The site on chloroplastic translation initiation factor IF-1 from flowering plants posed a mixed chemical problem: its strands exposed methionine, leucine and isoleucine among charged and polar side chains, so a nanobody had to cover greasy surface while accommodating the charges around it. All structures and effects described here came from computation, and none from experiment.

Target sequence: MKEQKWIHEGLITESLPNGMFRVRLDNENMILGYVSGRIRRSFIRILPGDRVKIEVSRYDSTKGRIIYRIRNKDSNN

Starting nanobody, numbered sequentially rather than by an antibody scheme: EVQLVESGGGTVQPGGSLRLSCEVSGTSVREAAVGWDRQAPGKQRELVATIFRDGDIFYADSVKGRFAISRDKDKNTVYLEMNNLKPEDTAVYYCDVLWLSRVSGRRKFSWGQGTQVTVSS

The two are predicted to dock like this:
Amino acid sequence: MKEQKWIHEGLITESLPNGMFRVRLDNENMILGYVSGRIRRSFIRILPGDRVKIEVSRYDSTKGRIIYRIRNKDSNN
Amino acid sequence: EVQLVESGGGTVQPGGSLRLSCEVSGTSVREAAVGWDRQAPGKQRELVATIFRDGDIFYADSVKGRFAISRDKDKNTVYLEMNNLKPEDTAVYYCDVLWLSRVSGRRKFSWGQGTQVTVSS
């Protein structure tokens, strides 16, 4: 699927206002991430140190949509 | 490899205005995401405004309608026009850039040394 090509894993390095975050992707690129509607509706709190899946914009690789917070057991499995 | 030089800070009364400038060298402001952070004493750094590479603009709710971010590709400079300033806007303001290093092939954040903005009577 095309979305799988643009989905990366990364580490939240800094919380910013209004659901924005600085994220270090596993390929070492930094990106500005914002939470998806799914994350907002689930009331999931994302904090520095959390790992996430992020959908990088096809049109602007400086921004991405955080779609999933990876839990320790998910990353271990 | 990237240098950021902020200017335009100072002391103003409540309701006043300031224009911050950030001269960028080592990358193009059109090929990067550029923005402004601020940090008041004892508080966490917060993102104030960003222009993404594609031109979309983000503002923190606390400054929306009062601040305006812009960039000038010819001068390779980022601006923050701050209007109707309030005591809670007092902070050190840092220019930031998310730029692509051609040496490492990776995008990085860089910040300047900051410029002080003080809003007091």
């Amino acid at each position: 699927m095309k979305e799988q090509k643009w989905i990366h894993e990364g580490l939240i390095t800094e919380s910013l206002p209004n659901g924005m975050f600085r994220v270090r992707l596993d390929n070492e690129n930094m990106i500005l991430g914002y939470v998806s509607g799914r994350i907002r509706r689930s009331f999931i709190r994302i904090l520095p140190g959390d790992r996430v899946k992020i959908e990088v914009s096809r049109y602007d690789s400086t921004k991405g949509r955080i779609i999933y917070r990876i839990r320790n057991k998910d990353s271990n499995n | 490899e990237v240098q950021l030089v902020e200017s335009g800070g100072g002391t103003v009364q409540p309701g006043g205005s300031l224009r911050l400038s950030c001269e960028v060298s080592g990358t193009s402001v059109r090929e990067a995401a550029v923005g402004w952070d601020r940090q008041a004493p004892g508080k966490q750094r917060e993102l104030v405004a960003t222009i993404f590479r594609d031109g979309d603009i983000f503002y923190a709710d606390s400054v929306k309608g009062r601040f305006a971010i812009s960039r000038d590709k010819d001068k390779n400079t980022v601006y923050l026009e701050m209007n109707n300033l309030k005591p809670e806007d007092t902070a050190v303001y840092y220019c930031d850039v998310l730029w692509l290093s051609r040496v490492s092939g990776r995008r990085k954040f860089s910040w300047g040394q900051g410029t002080q903005v003080t809003v007091s009577s």

In the starting design, which served as the first lead, CDR2 lay against target Met20, Leu32 and the stretch from Asp60 to Lys63. CDR3 covered target Glu28 to Leu32, and the framework reached target Leu16 to Asn18 and Arg22. All mutations were in the binder.

The mutant carrying p.Phe58Ile, p.Arg106Tyr and p.Arg107Asn was predicted to bind far worse than the start. Binder Phe58 had rested on target Asn18 and Met20, Arg106 had touched target Glu28, and Arg107 had hydrogen-bonded to target Asn29, Met30 and Ser61. No reliable pose emerged, and the loss could not be assigned to one mutation.

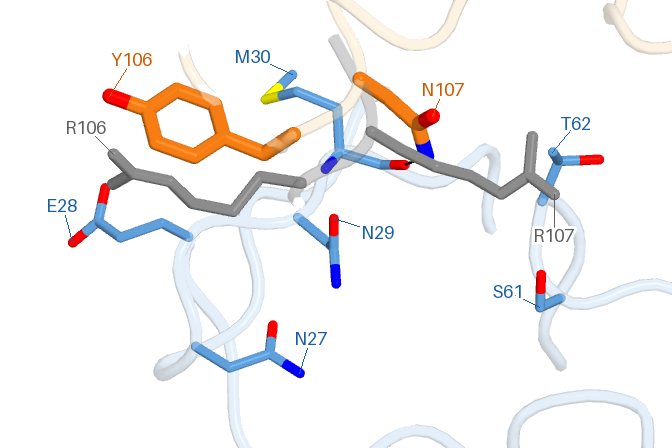
Mutations p.Arg107Asn and p.Arg106Tyr near target Glu28, Asn29 and Ser61, with old side chains gray, new ones orange and target residues blue. Throughout, dashed lines are the polar contacts of just the one model drawn; the text counts only contacts that most of the models share.

Combining p.Asp96His and p.Leu98Asp in CDR3 was expected to reduce affinity sharply. Binder Asp96 had formed a salt bridge with target Arg22, while Leu98 had sat against target Met30, Ile31 and Thr62. The mutant could not be placed confidently, but removing a charge pair and putting a carboxylate on nonpolar surface were both plausible costs.

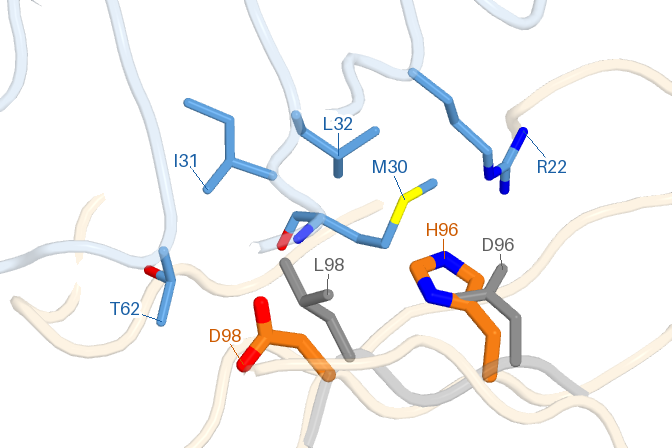
Mutations p.Leu98Asp and p.Asp96His beside target Arg22, Met30 and Ile31.

The CDR2 mutation p.Asp54Glu outperformed the start in silico and became the current lead. Binder Asp54 had paired with target Lys63 but lay close to the like charge of target Asp60. Glutamate gave up that salt bridge, kept the backbone hydrogen bond to target Asp60 and reached target Tyr59, so its extra length probably eased the repulsion. Binder Thr50 also gained contact with target Leu32, and the backbone hydrogen bond of binder Arg53 moved from target Asp60 to Thr62.

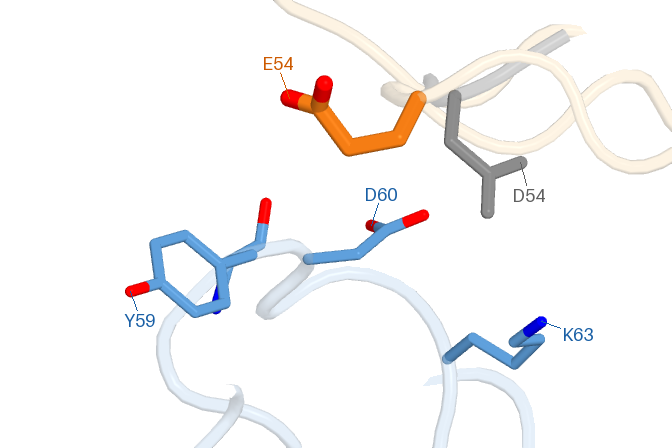
Mutation p.Asp54Glu with target Tyr59, Asp60 and Lys63.

On this background, p.Phe58Met, p.Asp96Tyr and p.Arg106Gly together underperformed badly in silico. In the current lead, binder Asp96 only grazed target Arg22, whereas Arg106 lay along target Glu28 and Asn29 and bonded to the backbone of target Asn27. Losing that arginine or the ring of binder Phe58 may have mattered, though the model was too uncertain to tell.

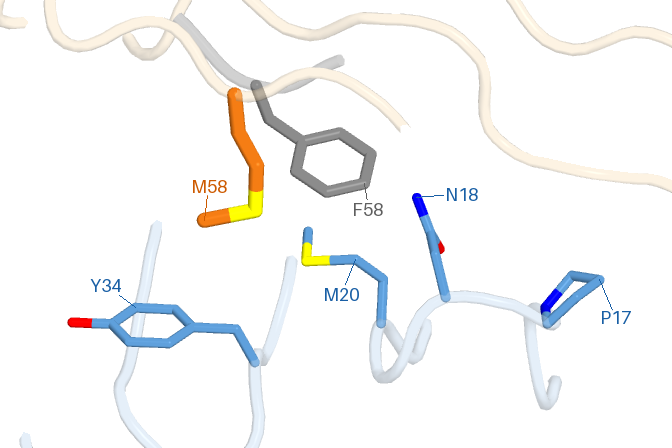
Mutation p.Phe58Met near target Asn18 and Met20.

A mutant with p.Arg53Lys, p.Leu98Thr and p.Gly105Ala was predicted to bind far worse and had no dependable pose. Binder Arg53 had engaged target Thr62, and Gly105 had scarcely met target Asn29. Threonine may have been too short and polar to replace leucine against target Met30 and Ile31.

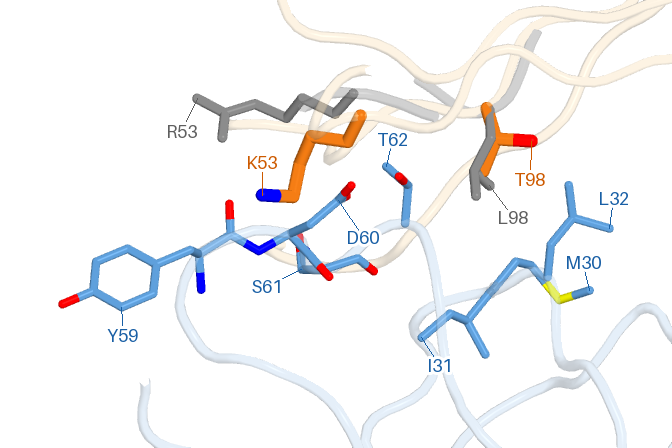
Mutations p.Leu98Thr and p.Arg53Lys laid onto the earlier pose, with target Met30, Ile31 and Thr62.

The pair p.Arg106Pro and p.Arg107Trp was expected to reduce affinity greatly. Binder Arg107 had joined target Met30 backbone to backbone. A neighboring proline might have distorted that pairing, or the indole might have crowded target Ser61 and Thr62, but no trustworthy structure distinguished these possibilities.

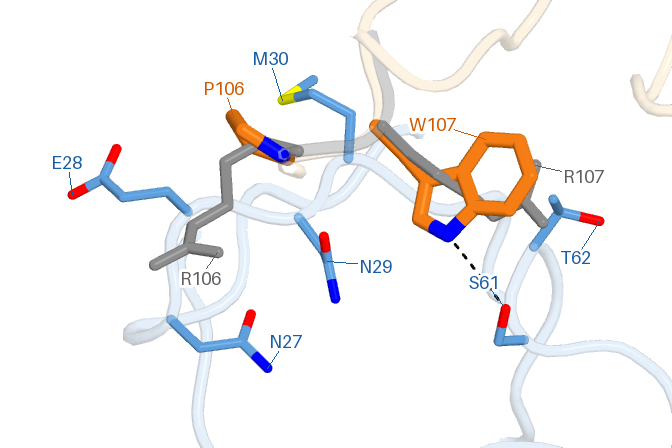
Mutations p.Arg107Trp and p.Arg106Pro beside target Asn29, Met30 and Ser61.

With p.Thr50Val alone, the nanobody was predicted to bind worse. Threonine had packed against target Leu32, which the similarly sized valine hardly reached. Greater hydrophobicity therefore bought no better packing, perhaps because the hydroxyl had helped position CDR2.

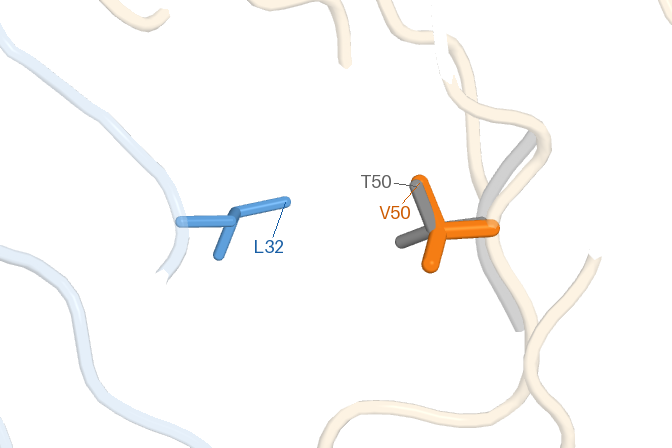
Mutation p.Thr50Val next to target Leu32.

The single mutation p.Phe58His underperformed the current lead by a wide margin in silico. Histidine retained contact with target Met20 but not Asn18. Binder Asp61 also lost its backbone hydrogen bond to target Asn18, and binder Thr50 left target Leu32. The smaller, more polar ring apparently supported this side of the interface less well.

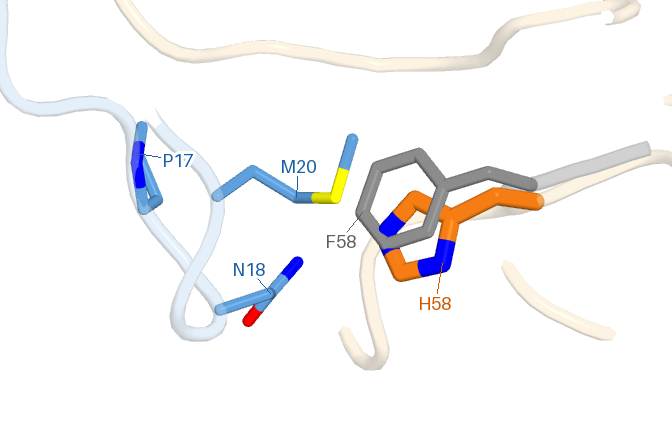
Mutation p.Phe58His with target Pro17, Asn18 and Met20.

Together, p.Glu54His, p.Phe58Thr and p.Phe109Glu were predicted to bind far worse, leaving the pose unresolved. Binder Phe109 had spanned target Arg22, Met30, Ile31 and Leu32, a largely nonpolar patch probably ill suited to glutamate despite the arginine. Both CDR2 mutations also replaced contacting side chains, so the cause remained open.

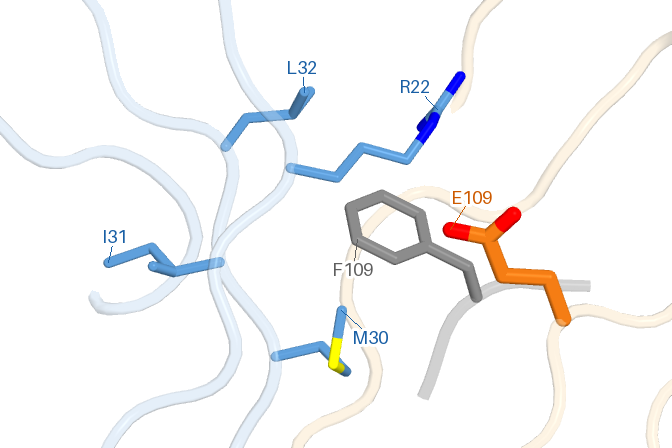
Mutation p.Phe109Glu laid onto the earlier pose, with target Arg22 and Met30 to Leu32.

The mutant bearing p.Ala33Leu and p.Arg107Gly underperformed severely in silico and yielded no credible complex. Both original residues had touched target Thr62. Leucine may have overfilled the space beside CDR1, while glycine removed a contacting side chain and may have loosened CDR3.

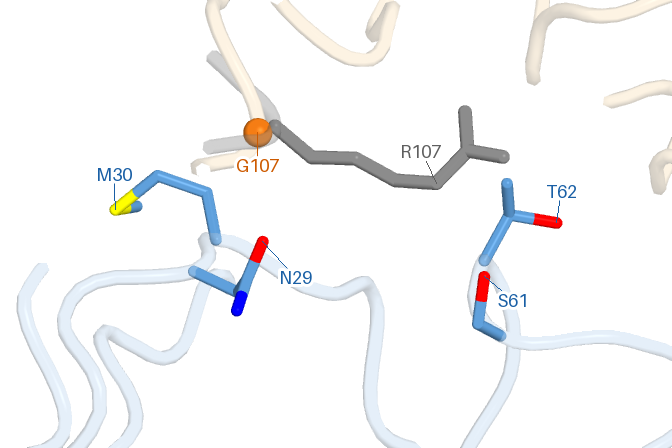
Mutation p.Arg107Gly laid onto the earlier pose, with target Asn29, Met30, Ser61 and Thr62.

Pairing p.Arg107Gln with p.Phe109Trp left predicted affinity about the same, and the current lead stayed. Glutamine preserved hydrogen bonds to target Asn29, Met30 and Ser61, and tryptophan covered the same patch as phenylalanine. Binder Arg53 gained contacts along target Tyr59 to Ser61, while binder Glu54 and Arg106 lost packing on target Tyr59 and Asn29, respectively. A positive charge at binder position 107 thus seemed dispensable in this combination.

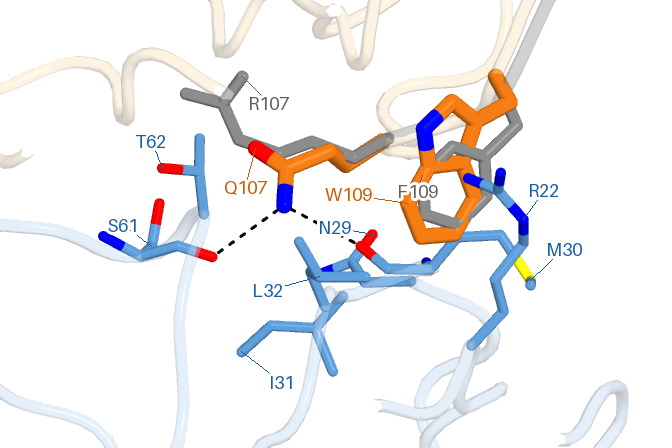
Mutations p.Arg107Gln and p.Phe109Trp near target Arg22, Asn29, Met30 and Ser61.

The combination of p.Phe52Trp and p.Arg106His was expected to enhance affinity, and both were carried forward. Binder Phe52 had touched target Leu32 and Lys63. Tryptophan extended this to target Met20 and Thr62 and hydrogen-bonded to the backbones of target Leu32 and Thr62. Histidine stayed on target Glu28 and Asn29 without the bond to Asn27, and binder Asp96 regained its salt bridge with target Arg22. The broader, hydrogen-bonding ring at position 52 was the likelier contributor, although it was never tested alone.

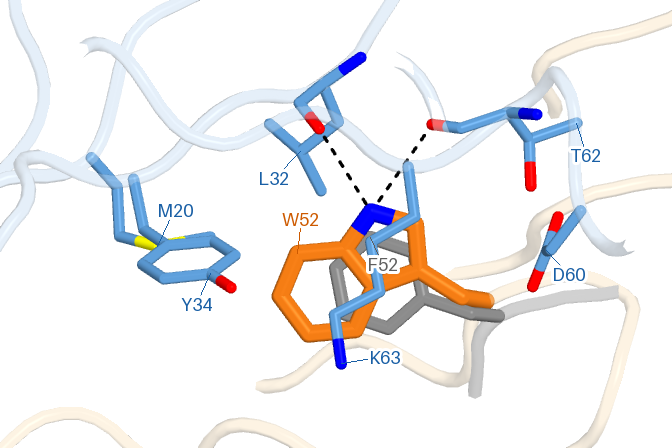
Mutation p.Phe52Trp among target Met20, Leu32, Thr62 and Lys63.

Against this new lead, p.Leu98His was predicted to bind far worse. Leucine had fitted against target Met30, Ile31 and Thr62, and replacing it was enough to lose a confident pose. That spot appeared to favor an aliphatic side chain over a polar ring.

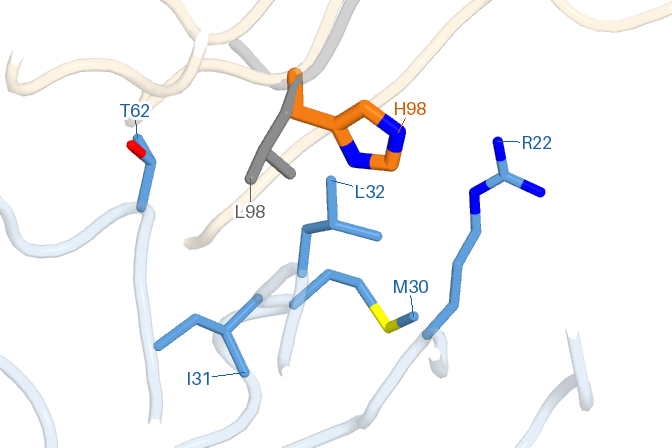
Mutation p.Leu98His laid onto the earlier pose, with target Met30, Ile31 and Thr62.

Introducing p.Phe58Gly with p.Phe109Leu was expected to reduce affinity steeply. The mutant, which had no reliable placement, lacked both the ring over target Asn18 and Met20 and the ring over target Arg22 and Met30 to Leu32. Smaller residues probably left these surfaces poorly covered.

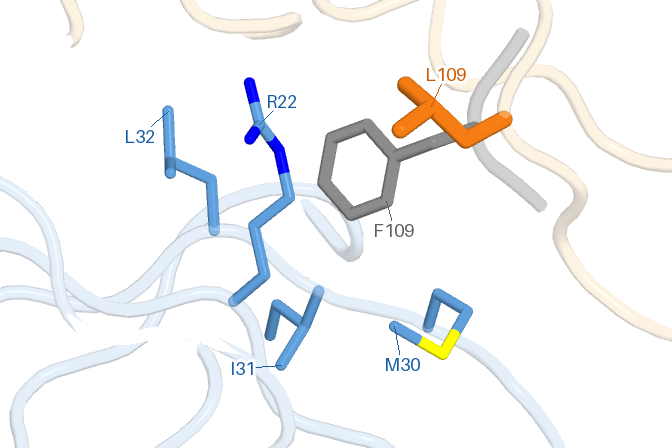
Mutation p.Phe109Leu laid onto the earlier pose, with target Arg22 and Met30 to Leu32.

The mutant with p.Arg53Gln, p.Tyr59Val and p.Phe109Trp was predicted to bind better and became the current lead. Glutamine kept the contacts with target Thr62 and added a backbone hydrogen bond to target Asp60. Binder position 59 had no stable target contact before or after, tryptophan met the same residues as phenylalanine, and the salt bridge from binder Asp96 to target Arg22 disappeared. These contacts did not clearly explain the gain.

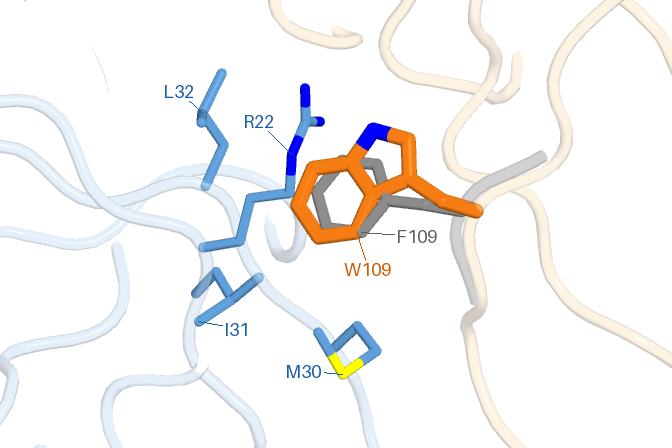
Mutation p.Phe109Trp against target Arg22, Met30, Ile31 and Leu32.

Together, p.Trp52Asp and p.Trp109Ile underperformed heavily in silico, with no convincing pose. Both binder tryptophans had touched target Leu32, and between them they had covered target Met20 and Met30. A carboxylate and a smaller branched chain presumably could not replace that surface.

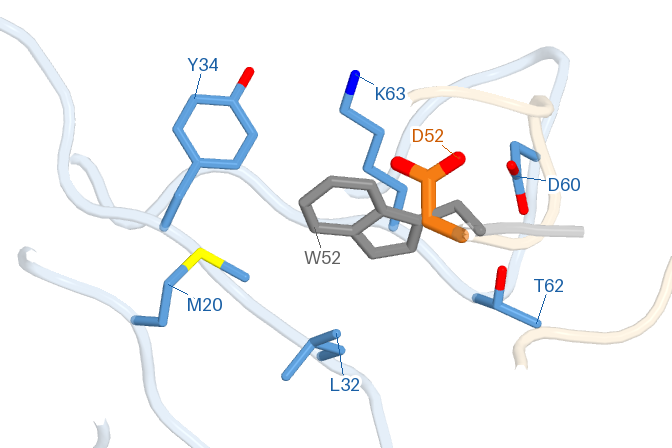
Mutation p.Trp52Asp laid onto the earlier pose, with target Met20, Leu32 and Lys63.

A mutant combining p.Asp56Tyr, p.Leu98Tyr and p.His106Leu was predicted to bind far worse. It removed the acid paired with target Lys63, put a bulky phenol where leucine had met target Met30 and Ile31, and made the residue facing target Glu28 and Asn29 nonpolar. Without a secure pose, any of these could have been responsible.

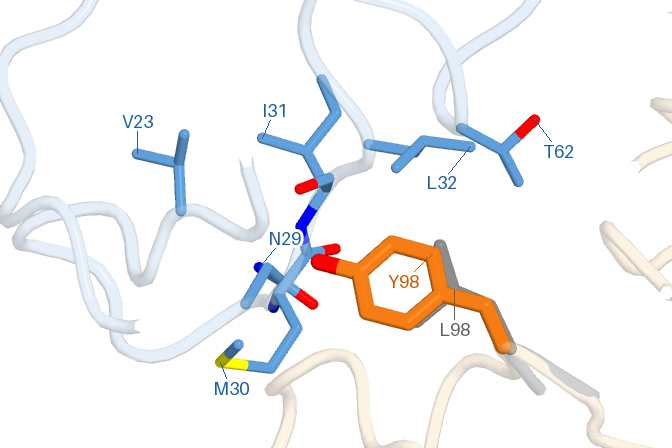
Mutation p.Leu98Tyr laid onto the earlier pose, with target Met30, Ile31 and Thr62.

The best design overall carried p.Phe52Trp, p.Arg53Gln, p.Asp54Glu, p.Tyr59Val, p.Arg106His and p.Phe109Trp. It was predicted to bind far better than the start, with a confidently modelled interface.

Final sequence: EVQLVESGGGTVQPGGSLRLSCEVSGTSVREAAVGWDRQAPGKQRELVATIWQEGDIFVADSVKGRFAISRDKDKNTVYLEMNNLKPEDTAVYYCDVLWLSRVSGHRKWSWGQGTQVTVSS

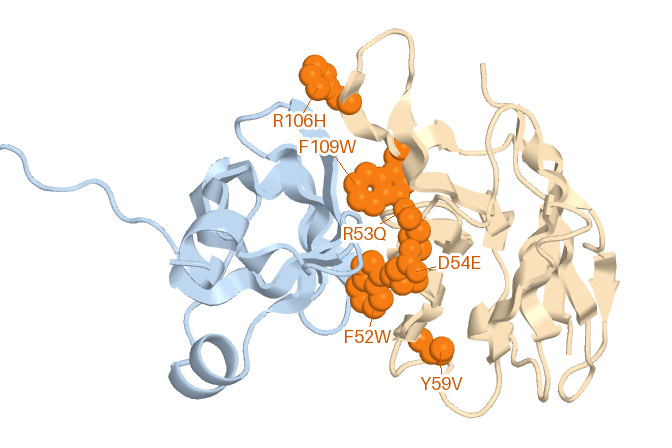
The final complex, with the target pale blue, the binder pale orange and side chains that differ from the start as orange spheres.

The predictions favored broad aromatic cover of the target's nonpolar strands: tryptophan at binder position 52, phenylalanine at 58, and phenylalanine or tryptophan at 109, with leucine at 98 against target Met30 and Ile31. Around this core, they favored threonine over valine at binder position 50, glutamate over aspartate at 54 beside target Asp60, and a residue at 107, arginine or possibly glutamine, that kept the hydrogen bonds to target Asn29, Met30 and Ser61. Binder Asp37 and Asp56 remained paired with target Arg22 and Lys63, although neither was tested alone. The clearest things to avoid were histidine at binder positions 58 and 98. Less directly, the combined mutants argued against shrinking the aromatic residues or placing acids on the hydrophobic patch.